Scientist: The target is an MnmC family methyltransferase from Campylobacterales.

Target sequence: MEVFIGDARAYIKNFEKNFFDIVFQDAFSSDVNKELWTKEYFEDIYKICKEDSILSSYAIATPIRLSLYEAKFYIHETKSTKRKITLATKSVKNDIGKYIDMELKKQRNQDAKALYDK

Starting minibinder: MSIISYLYISVDSNTIIMLARLGENPKDLEIIRDDPGNFRFKINGKEFLIEFDKDEGIIYLYEDGSDEPFDTYIVIPDDDKDKKFKVYKVKKIN

The two are predicted to dock like this:
């Protein structure tokens, strides 16, 4: 087993496609580094994830879920003992949580936008 | 054989990212998220925890509620310019 620590935005481009099984992606504070939560970032994450991979995040905010959705993830929600979490996958997986219809969510919140690198 | 064959961690002041490759093709993969900073997953009925103590520079890997990690890694800054780290496994003598 190998373990590396570094800055994600540049380094994730160096991994081969379909490499990882699990992504944990969380914010520690109220001020998030936008560049790690954009559509373009999640497109790069999508490429390096296996077809059966699961991305997990405490982030449930609509802009973040839209960034994941626009990067082609299917969005699910489940509850821990304490709070809701986001699970994102390359295909719909009803066994990990409740599938979220992001098109319906956009219809009900027309001002919501994904995050972008610009 | 390690259950985690590759682990990448990225940490800044407000975001943590962990990317994990498992040592086998997982079946029944389950993510268990009770608190921020608790990185738990379950495969084949067995639970695992990744714990990163960023203040002490230590990564612990636990299985199934054990008080003792099965692997421990020390994280040391490698180059101040790039904020890169050296990571090496702590050998245990039994």

Colleague: The structures and binding changes all come from computational predictions, not measurements.

Scientist: Does the binder mutant with L29->R and R33->N bind more tightly than the starting design, our reference?

Colleague: No, the prediction is less tightly. Both are loop residues. R29 gains salt bridges to target D21 and D52 but gives up leucine's packing on target I22. The shorter N33 loses arginine's salt bridge to target D26 and its packing on F24, Y58 and I85, which may outweigh the gains.

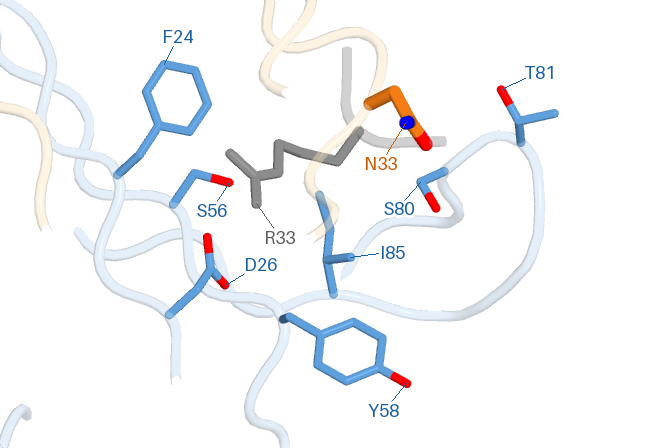
R33->N near target F24, D26 and Y58, with the old side chain gray, the new one orange and target residues blue. Throughout, dashed lines are the polar contacts of just the one model drawn; only those that persist from model to model count as bonds in the text.

Scientist: Do Y6->R and R21->E weaken binding?

Colleague: Yes, they're predicted to. In the first strand, R6 forms a salt bridge with target E2 but loses tyrosine's packing on target F4, F15 and F20. In the second, E21 removes a like-charge pairing with target K50. Better charge matching apparently can't replace the aromatic packing.

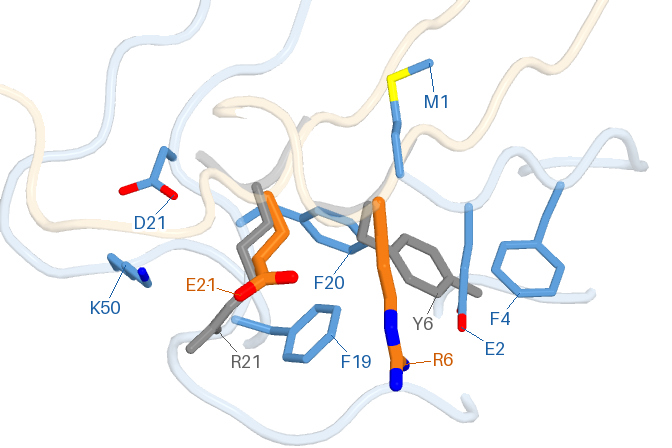
Y6->R and R21->E near target E2, F4, F19 and K50.

Scientist: Do N14->R and V75->I strengthen the binder's hold?

Colleague: No, predicted binding stays roughly where it was. Both sit in loops. R14 loses hydrogen bonds to target D31 and N33 but keeps its backbone bond to F28, which may matter more. I75 rests against target I5, as valine does.

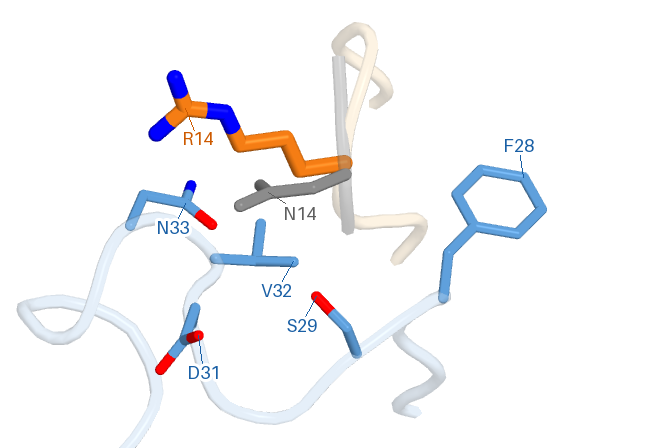
N14->R near target F28, D31, V32 and N33.

Scientist: With F52->L and K54->L, does the mutant bind more tightly than the reference?

Colleague: No, about as tightly, by prediction. Strand residue 52 loses its contact with target I5, and loop residue 54 stops grazing target F28. Neither contact seems essential.

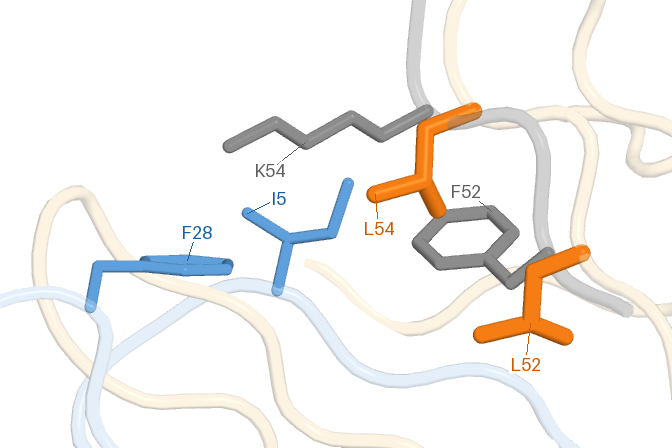
F52->L and K54->L near target I5 and F28.

Scientist: Do N14->S, D35->S and F39->L weaken binding?

Colleague: Yes, in the model they do. S14 keeps the backbone bond to target F28. Loop residue 35 loses its salt bridge to target K82 and its backbone bond to Y58. In the fourth strand, L39 still meets target F24 and adds I22. No single change can be blamed.

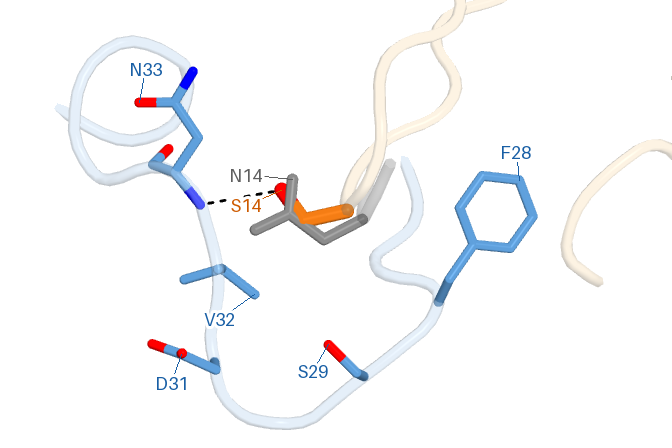
N14->S near target F28, V32 and N33.

Scientist: Do Y6->W, Y8->H and M18->E strengthen the hold?

Colleague: No, predicted binding is far weaker, and the model can't place the binder reliably. In the reference, these strand residues cover the target's aromatic rings: Y6 and Y8 both meet target F4 and F15, and M18 meets F24. Altered rings may fit poorly, and burying glutamate is probably costly.

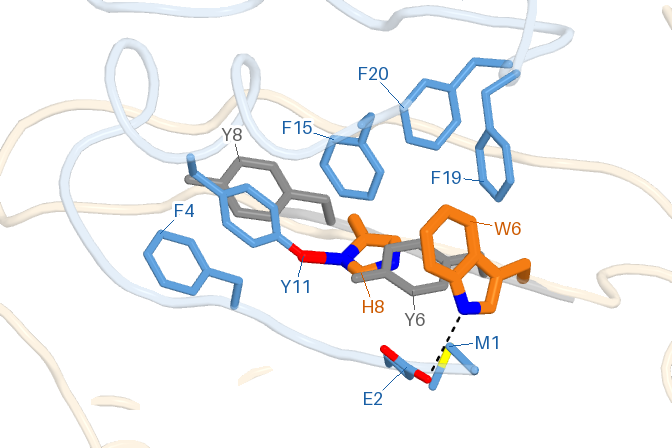
Y8->H and Y6->W near target F4, Y11, F15 and F19.

Scientist: Do S5->M, D35->R and V87->L give tighter binding than the reference?

Colleague: No, much looser binding is predicted. First-strand M5 keeps its backbone bond to target E2 and adds packing on M1, while loop residue L87 settles against target F4. R35 loses the salt bridge to target K82, and binder S10 loses its bonds to target G6 and A8. The cause remains unclear.

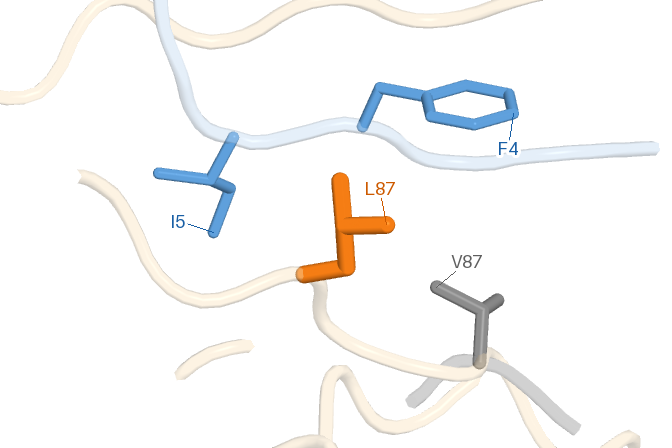
V87->L near target F4 and I5, with the old binder laid onto the new pose.

Scientist: Do L7->Y, P36->I and L61->Y weaken binding?

Colleague: Yes, severely, according to the prediction. L7 pairs its backbone with target E2 and F4 and packs on V3, whereas Y7 only meets M1. The bulky ring may pry the paired strands apart. Loop residue I36 trades target R83 for F28, and sixth-strand Y61 loses target M1.

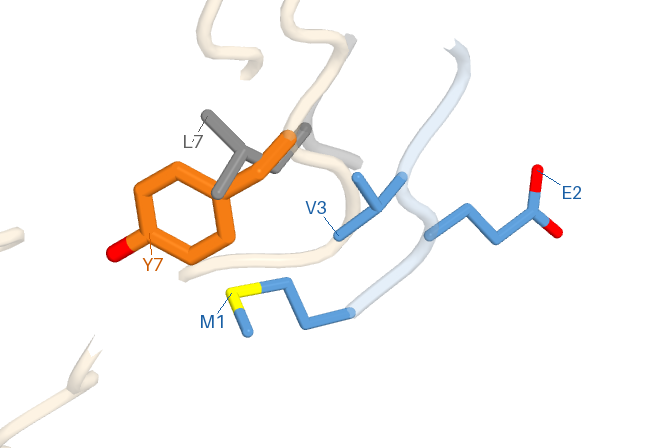
L7->Y near target M1, E2 and V3.

Scientist: Do S13->T and L22->K strengthen the hold?

Colleague: No, modelled binding gets far weaker, and the binder shifts. Loop residue T13 picks up target L36, but second-strand K22 loses leucine's backbone bond to target D21 and its packing on D21 and I22. That spot may need a nonpolar side chain.

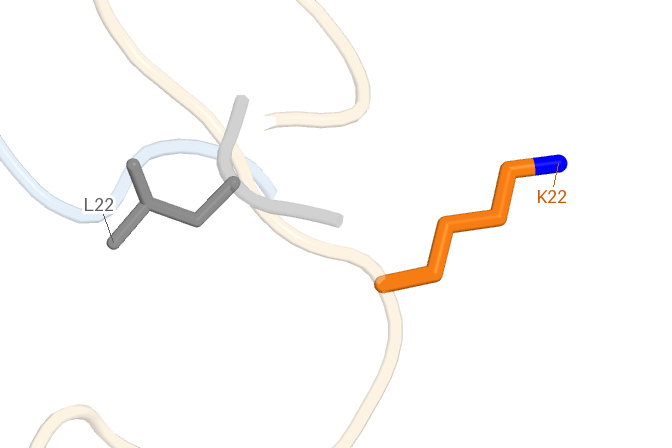
L22->K, with the old binder laid onto the new pose and no target residue close enough to draw.

Scientist: Does the mutant with T15->R and D35->W bind more tightly than the reference?

Colleague: No, it's expected to bind less tightly. Second-strand T15 nestles against target L36 and W37, while the long, charged arginine meets A27 instead, perhaps because it fits that patch poorly. W35 only brushes target Y58.

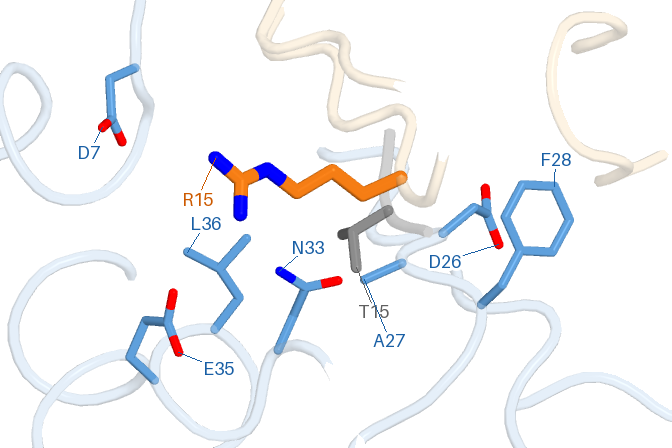
T15->R near target A27, F28 and L36.

Scientist: Do L19->Y and F52->Q weaken binding?

Colleague: Yes, the predicted loss is large. Second-strand Y19 keeps leucine's contacts with target F20 and V23, adds I12 and I45, and hydrogen-bonds to Y41. Yet backbone bonds to target G6 and F28 disappear elsewhere, so the ring may wedge the partners apart. Q52 loses target I5, a loss tolerated with leucine, though a polar residue might also unsettle the binder's fold.

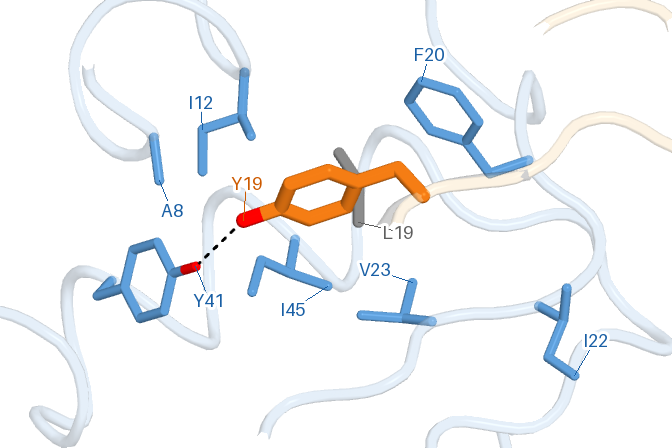
L19->Y near target I12, F20, V23, Y41 and I45.

Scientist: Do S5->G and L29->Y strengthen the hold?

Colleague: No, computed binding gets much weaker. G5 keeps the backbone bond to target E2, but glycine's flexibility tends to loosen strands. Y29 keeps target I22 and loses I54, so leucine may fit better between them.

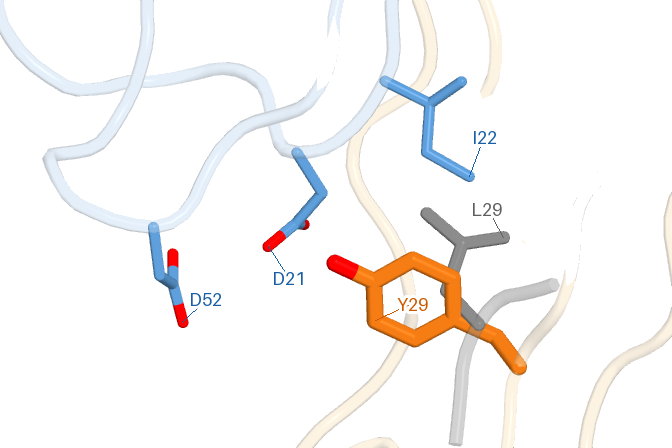
L29->Y near target D21, I22 and D52, with the old binder laid onto the new pose.

Scientist: Do I4->Y and V75->I make binding tighter than in the reference?

Colleague: No, looser in the model. Y4, just before the first strand, still meets target M1, and I75 moves from target I5 to V3. Backbone bonds to target E2 and F4 are lost nearby. Since V75->I appears in an earlier neutral mutant, the tyrosine is the likelier cause.

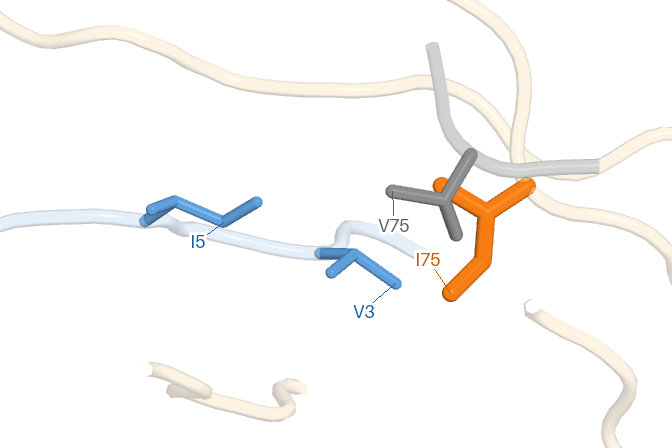
V75->I near target V3 and I5.

Scientist: Do S5->N, D12->K and D35->K weaken binding?

Colleague: No, predicted binding looks unaffected. N5 keeps the backbone bond to target E2. Loop residue K12 swaps a hydrogen bond to target N33 for salt bridges with D7 and E35. K35 keeps its backbone bond to target Y58 but loses the K82 salt bridge, which is either dispensable or offset by the new ones.

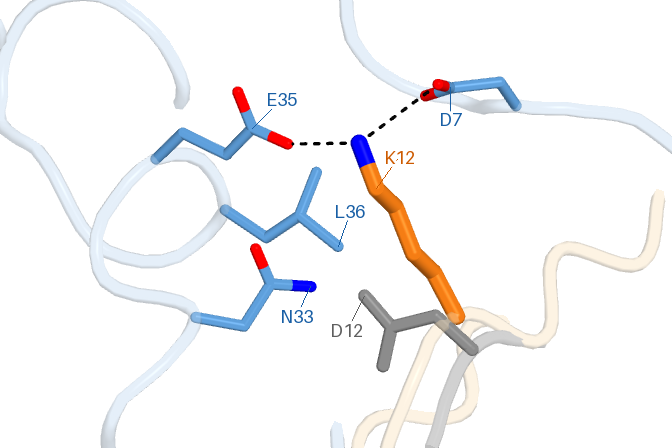
D12->K near target D7, N33 and E35.

Scientist: Do L29->Y and F52->N strengthen the hold?

Colleague: No, predicted binding is far weaker, with no dependable arrangement of the complex to inspect. Both changes remove hydrophobic side chains that rest on the target, L29 on I22 and I54, and F52 on I5. Every mutant replacing L29 so far fares worse, though each carries a second change.

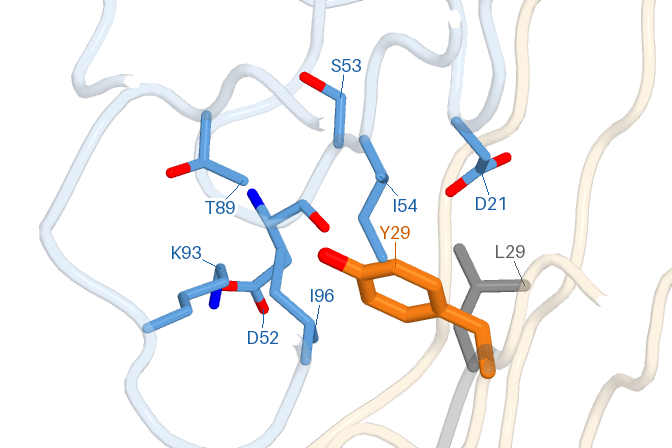
L29->Y near target D21, D52 and I54, with the mutant laid onto the reference's pose.

Scientist: With Y8->F, A20->I and Y88->Q, does the mutant bind more tightly than the reference?

Colleague: Yes, it's predicted to, so it becomes the reference. F8 loses tyrosine's hydrogen bonds but keeps its packing on target F4, G6, A8, Y11 and F15, suggesting the ring is what counts. Second-strand I20 keeps alanine's backbone bonds and adds hydrophobic packing on target I22 and F24. Loop residue 88, previously without a lasting contact, now pairs its backbone with target I5. The three share the credit.

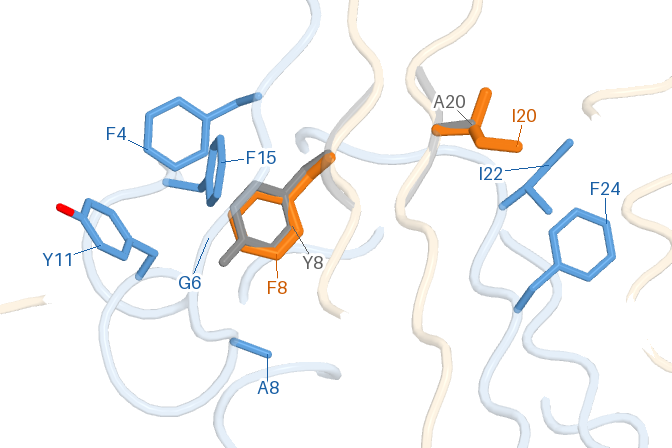
Y8->F and A20->I near target F4, Y11, F15, I22 and F24.

Scientist: On top of those, do M18->L and V90->A weaken binding?

Colleague: No, they're predicted to strengthen it, and both carry forward. L18 keeps methionine's backbone bond and packing with target F24, so its contacts don't explain the gain. Loop residue A90 gives up valine's contact with target I5 but gains a backbone bond to V3. The smaller side chain may let the backbones approach.

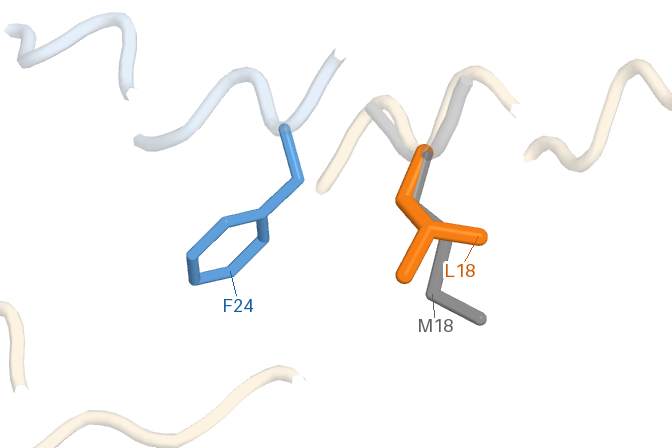
M18->L beside target F24.

Scientist: Which design is best overall?

Colleague: That mutant, carrying Y8->F, M18->L, A20->I, Y88->Q and V90->A. Its interface is confidently modelled, and it's predicted to bind more tightly than the starting design.

Final sequence: MSIISYLFISVDSNTIILLIRLGENPKDLEIIRDDPGNFRFKINGKEFLIEFDKDEGIIYLYEDGSDEPFDTYIVIPDDDKDKKFKVQKAKKIN

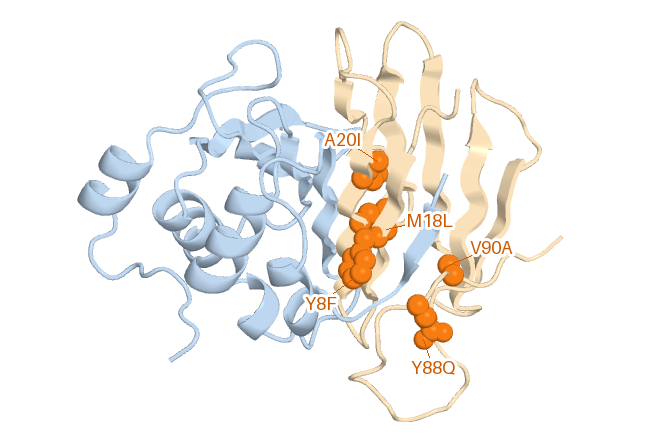
The final complex, with the target pale blue, the binder pale orange and the changed side chains as orange spheres.

Scientist: So what does this target want from a binder?

Colleague: The predictions favor backbone pairing reinforced by well-fitted hydrophobic side chains. The binder's first strand follows target E2 to G6, its second follows target D21 to D26, and binder Q88 and A90 add backbone bonds to target I5 and V3.

On the binder, they favor aromatic rings at 6 and 8 against target F4 and F15, and leucine or isoleucine at 7, 18, 19, 20, 22 and 29, particularly around target I22 and F24. Compact T15 appears to suit target L36 and W37, and R33 pairs with target D26. Binder positions 12, 14 and 54 look more forgiving.

They argue against tyrosine at binder positions 4, 7, 19 or 29, charges on the hydrophobic patches, and trading packing or backbone bonds for salt bridges. Since every mutant combines changes, each single-position preference remains an inference.